An arginine, long, flexible and positively charged, projects from a helix near the start of our target, an RNA binding protein from Lactobacillales.

Target sequence: MKLTGKQKRFLRAEANSMSPIFQIGKNGLTEEMVREFEDSLENKELMKVQLLQNTEWTAKEAKAFIEEVSGITVVQTIGKVLVLFKEAEEDKYRRYSSRLPKQN

The starting minibinder has 73 residues: HGNYGNISDAELDAQMAEMTKLLEDYDYEELMKKYENDPEMMKVTKEYHAADGKDKSVLHLLQPKVLVKRIRQ

Folding the sequences together gives this model.
């Protein structure tokens, strides 16, 4: 899904008070983990993931990998935190995508 | 709010990118917790909760700015 700059800023602001619910440690990031992110995002749409101090992965590498192998958009990387977004398939879970600011 | 009413979307994005770069080697969640009771951070956070739209995005930029200021002390 293509997101405008305005929509990304909205999502970042909505995510600001969230705590990370997944951690990437010494075992790094795998496609299996990214599928777990997709499953969680189906009913959450927006969540944070934390890179732990013992990982060799950078936030930049994690963003590139996640976006390459999935339909997830990484709307923010700041410090060891990534903010992930994916529009839910079912309307009942669209608590963020339904509120995205319109371009016009 | 100082000069926030004049900030363009492009300048807002550029300043957030700069803060992201300055904090890239830090644990952002750990820093936010460490300084959650800092008077300047508390003021920004209070103003953030009262704001909406672009004002809220501008105040979201100010939190990492406070962190960078404290790290440099």

Every structure and every effect on binding here is computed by a predictive model, not measured. Each step alters the baseline, the best design so far. Residues are the binder's unless assigned to the target.

Problem. The starting design has no reliable pose, so no contacts can be assigned. Is it a worse binder after T20V/D27N/E29M/S57E?

Solution. No, it is predicted to bind better, and becomes the baseline. Val20 rests on target Ile78, Met29 lies against target Pro20 and Val81, Glu57 forms a salt bridge with target Arg9, and Asn27 grazes target Gln50 and Lys80. Nonpolar contact and charge pairing plausibly both help, though no substitution is tested alone.

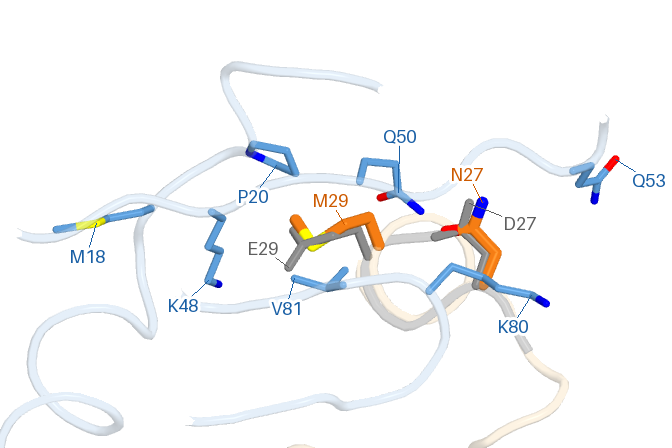
E29M and D27N near target Pro20, Gln50, Lys80 and Val81, with old side chains gray, new ones orange and target residues blue. These views use one predicted model apiece and draw its polar contacts as dashes; a bond that most other predictions lack is treated as absent in the text.

Problem. Met29 covers target Pro20 and Val81, Lys56 brushes target Ala13 and Glu14, and Glu57 pairs with target Arg9. What's the likely effect of M29I/K56F/E57Y?

Solution. Likely a large loss in binding. No dependable pose remains, perhaps partly because tyrosine cannot replace the salt bridge.

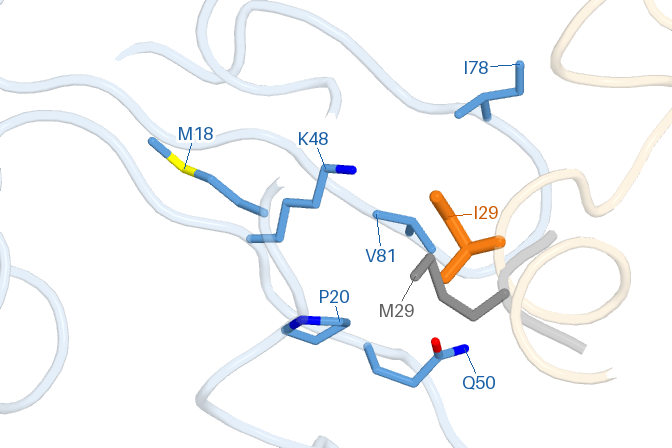
M29I, overlaid on the earlier pose, near target Pro20 and Val81.

Problem. In helix 1, Asp13 pairs with target Arg9 and Glu24 skims target Gly79. Is D13L/E24S a gain or a loss?

Solution. Seemingly a heavy loss, with the predicted placement now uncertain. Removing two acids may weaken attraction to this basic surface.

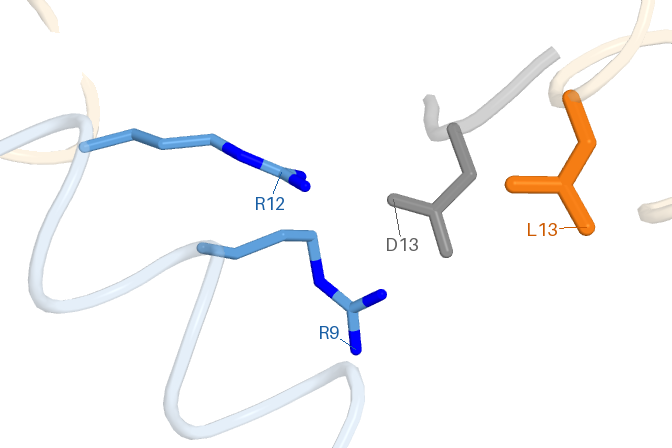
D13L, overlaid on the earlier pose, beside target Arg9 and Arg12.

Problem. Lys21 in helix 1 and Thr45 in helix 3 make no lasting target contact. How does K21E/T45K affect the favourability of binding?

Solution. It goes up in the prediction, and both substitutions are kept. Neither new residue touches the target steadily, so contacts do not explain the gain.

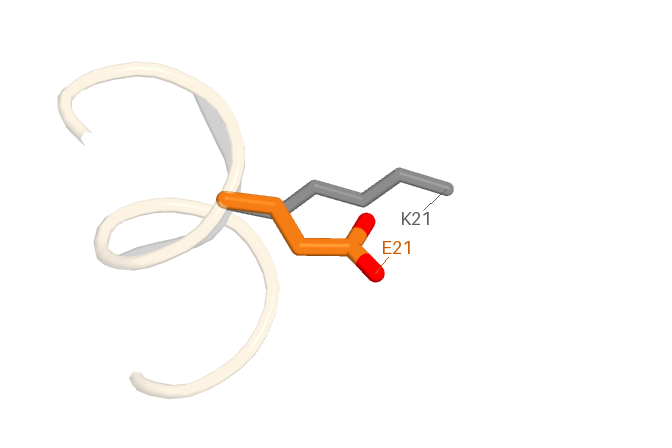
K21E, with no target residue close enough to draw.

Problem. Leu12 and Glu57 lie against target Arg9, while Glu24 and His49 graze target Gly79 and Ser17 respectively. Does binding get worse or better with L12I/E24Q/H49E/E57L?

Solution. Much worse, most likely, and no clear pose emerges. Losing the Glu57 salt bridge is again a suspect, among four changes.

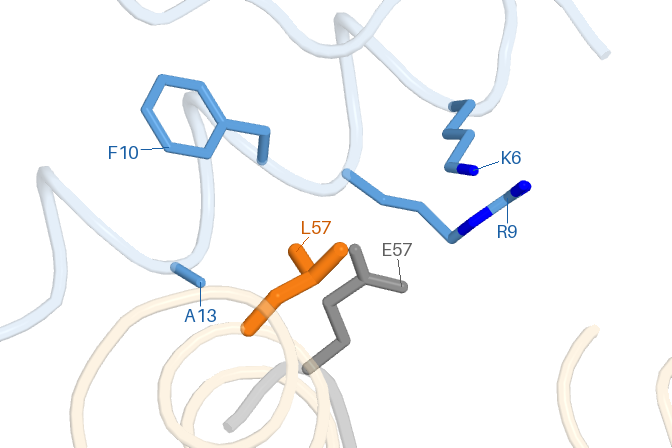
E57L, overlaid on the earlier pose, near target Arg9, Phe10 and Ala13.

Problem. Arg72 in helix 4 has no stable target contact. Is the binder worse than the baseline after R72Q?

Solution. No, it is predicted to bind better, and Gln72 stays. It also lacks a steady contact; shedding positive charge might suit a basic target.

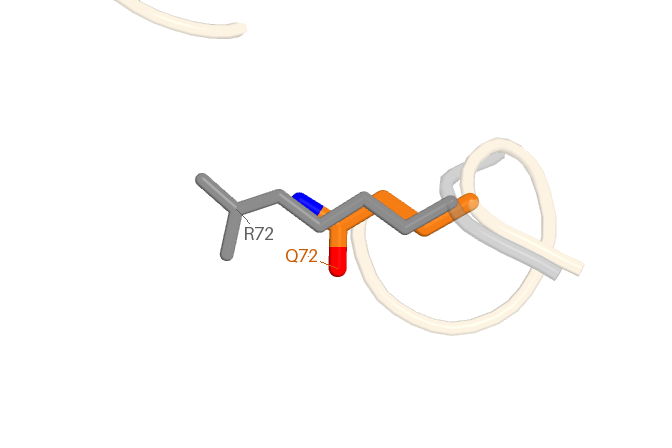
R72Q, with no target residue within drawing range.

Problem. Met32 in helix 2 does not consistently reach the target. What's the likely effect of M32K?

Solution. Likely a steep loss in binding. The model no longer settles on a pose, and the contacts offer no explanation.

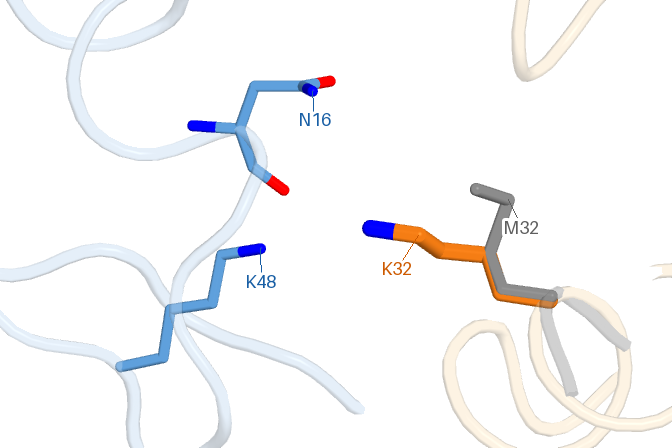
M32K, overlaid on the earlier pose, near target Asn16 and Lys48.

Problem. Met16 in helix 1 lightly touches target Gln76 and Ile78. Would you call M16E a gain or a loss?

Solution. A large predicted loss. Yet Glu16 makes a salt bridge with target Arg12 and a hydrogen bond to target Gln76. These attractive contacts do not account for the result.

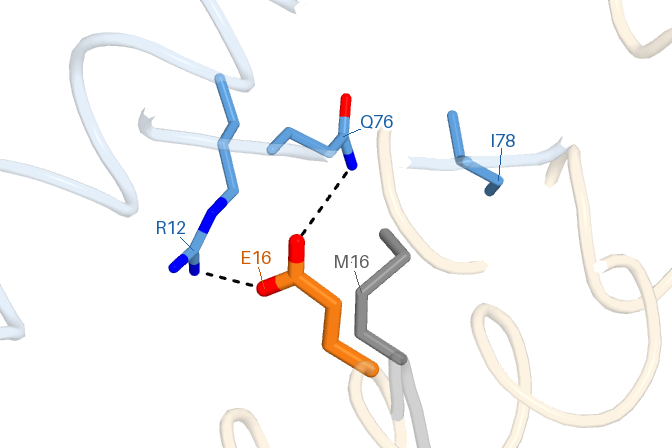
M16E with target Arg12, Gln76 and Ile78.

Problem. Asp13 forms a salt bridge with target Arg9, and Glu24 just reaches target Gly79. How does D13S/E24Q affect the favourability of binding?

Solution. It drops sharply in the model, leaving no trustworthy pose. Polar serine fares like the earlier leucine, suggesting that charge matters, although both variants also remove Glu24.

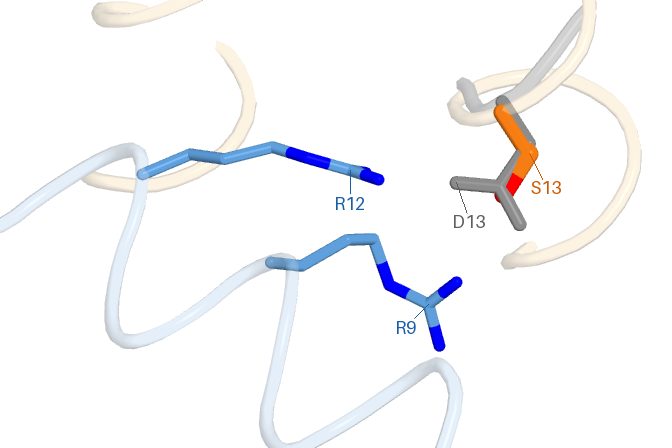
D13S, overlaid on the earlier pose, beside target Arg9 and Arg12.

Problem. Met16 grazes target Gln76 and Ile78, and loop residue Tyr26 shares a backbone hydrogen bond with target Lys80. Met29 covers target Pro20 and Val81, and Lys56 brushes target Ala13 and Glu14. Does binding get worse or better with M16F/Y26G/M29E/K56Y?

Solution. Far worse, most likely, with no settled pose. Glutamate may suit the nonpolar patch poorly, and glycine may loosen the loop.

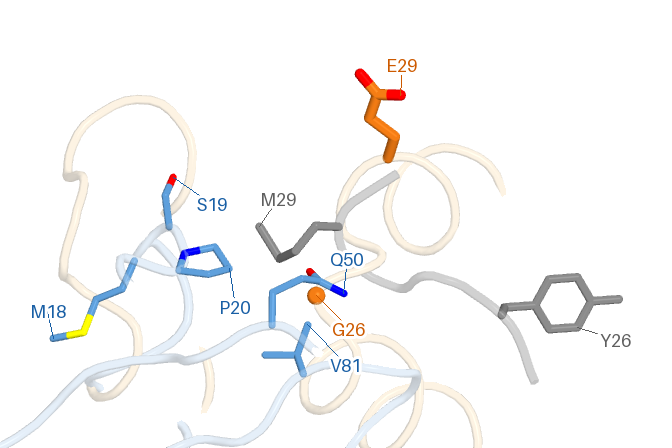
M29E and Y26G, overlaid on the earlier pose, near target Pro20 and Val81.

Problem. Tyr26 bonds backbone to backbone with target Lys80, and Tyr28 in helix 2 leans on target Ile78. Is the binder worse after Y26A/Y28I?

Solution. Yes, it is predicted to bind far worse, and its placement becomes doubtful. Alanine can still form backbone bonds, so lost aromatic packing seems a likelier cause.

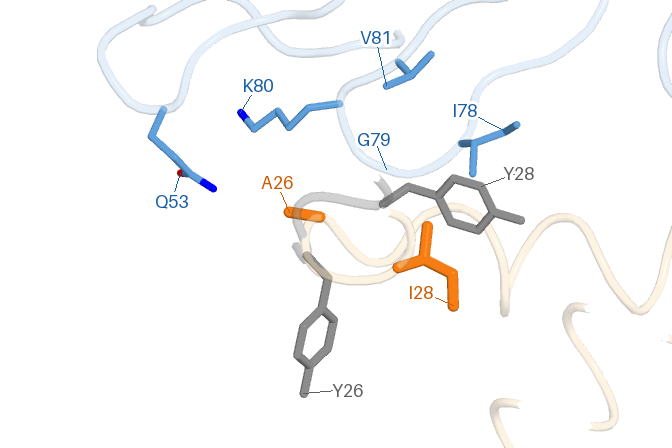
Y28I and Y26A near target Ile78, Gly79 and Lys80.

Problem. Asp9 pairs with target Arg9, which Leu12 also touches. Leu23 meets target Ile78, and Met29 meets target Pro20 and Val81. What's the likely effect of D9Q/L12D/L23H/M29F?

Solution. Likely a major loss in binding, with no reliable pose. Removing a salt bridge, making two leucine positions polar and enlarging residue 29 could each contribute.

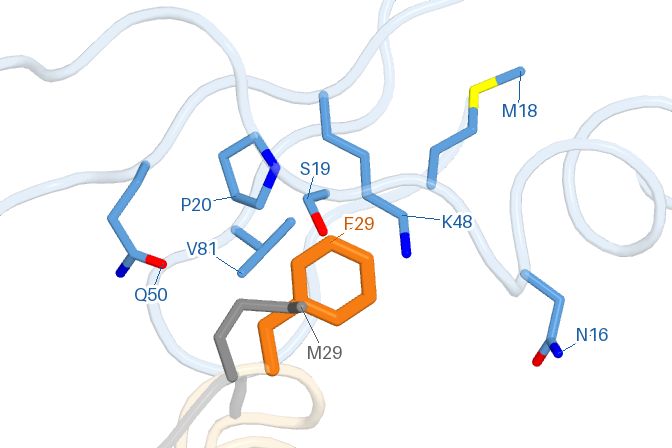
M29F, overlaid on the earlier pose, near target Met18, Pro20 and Val81.

Problem. Met16 skims target Gln76 and Ile78. In helix 4, Leu62 has no steady target partner and Pro64 rests on target Ile78. Is M16E/L62M/P64M a gain or a loss, in your view?

Solution. A predicted gain, and all three are carried forward. Glu16 pairs with target Arg12, Met64 keeps the contact with target Ile78, and Met62 finds no steady partner. Elsewhere, Asp13 gains a salt bridge to target Arg12, Tyr28 a hydrogen bond to target Asn16, and Lys56 packing against target Glu14. Asp13 stops packing against target Arg9, and His60 loses its hydrogen bond to target Gln76.

Since M16E alone fares badly, its companions apparently change the setting. Replacing proline, which tends to disrupt helices, may let helix 4 sit differently, but that substitution is not isolated.

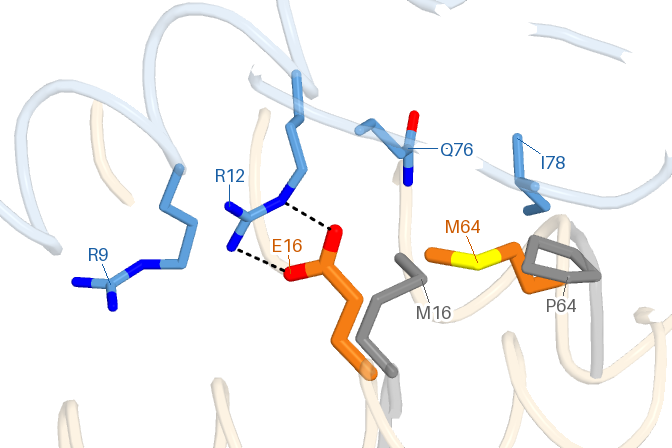
M16E and P64M with target Arg9, Arg12, Gln76 and Ile78.

Problem. Asp9 pairs with target Arg9, while Tyr28 bonds to target Asn16 and touches target Ile78. How does D9G/Y28F affect the favourability of binding?

Solution. It is computed to fall steeply. Gly9 offers target Arg9 only a backbone hydrogen bond, and Phe28 keeps its packing but loses its hydrogen bond. Tyr48 releases target Ala13 and Asn16, and Glu57 leaves target Phe10. A new salt bridge from Lys56 to target Glu14 and a restored bond from His60 to target Gln76 apparently cannot compensate. The missing acid at position 9 is a plausible cause.

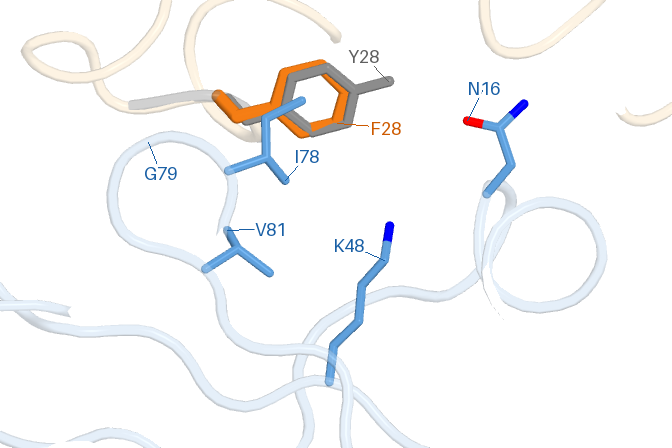
Y28F near target Asn16 and Ile78.

Problem. Met32 now grazes target Asn16, and His49 in helix 3 brushes target Ser17. Does binding get worse or better with M32K/H49T?

Solution. Better, most likely, and both join the baseline. Lys32 hydrogen-bonds to the backbone and side chain of target Asn16, despite the like charge of target Lys48 nearby. Tyr28 gives up its bond to that asparagine, and Thr49 has no steady contact. M32K alone fared badly earlier, so H49T or the intervening substitutions may be what accommodates the lysine.

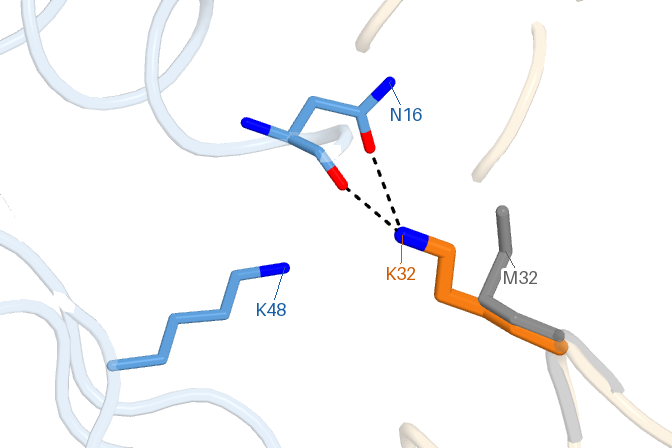
M32K with target Asn16 and Lys48.

Problem. Glu21 has no lasting target contact. Is the binder worse than the baseline after E21K?

Solution. No, it is predicted to bind about the same, and the baseline keeps Glu21. Lys21 makes no steady contact either. This hints that T45K mattered more in K21E/T45K, though the background has since changed.

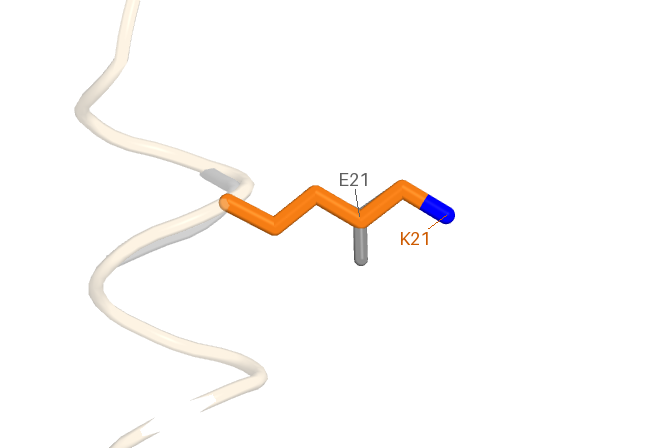
E21K, with no target residue near enough to show.

The best design comes from the M32K/H49T step. It has a confidently modelled interface and is predicted to bind far better than the start: HGNYGNISDAELDAQEAEMVELLEDYNYMELKKKYENDPEMMKVKKEYTAADGKDKEVLHLMQMKVLVKRIQQ

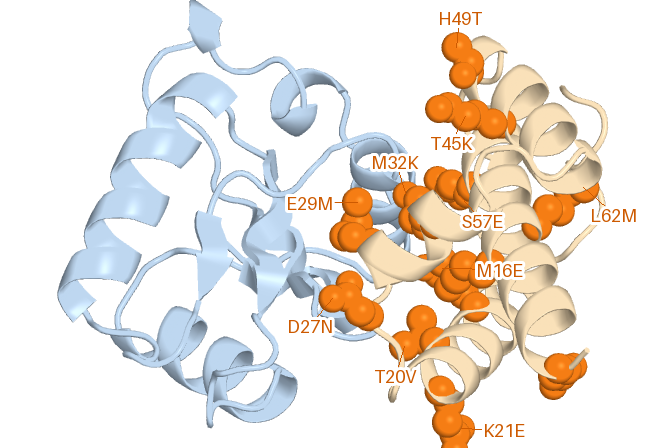
The final complex, with the target pale blue, the binder pale orange and side chains that differ from the start as orange spheres.

The predictions favor acids around the target's arginines: Asp9, Asp13 and Glu57 at target Arg9, with Leu12 packed alongside, and Asp13 and Glu16 at target Arg12. They favor hydrophobic side chains on the nonpolar patch, with Val20, Tyr28 and Met64 on target Ile78 and Met29 on target Pro20 and Val81. Target Asn16 takes hydrogen bonds from Lys32, His60 and Gln63, while Tyr48 lies against it and bonds to the backbone of target Ala13.

Glu16 and Lys32 are favored only in combination with other changes. The predictions disfavor variants that strip the acids from positions 9, 13 or 57, or replace Glu24, Tyr26, Tyr28 or Met29, although each of those warnings rests on substitutions made in groups.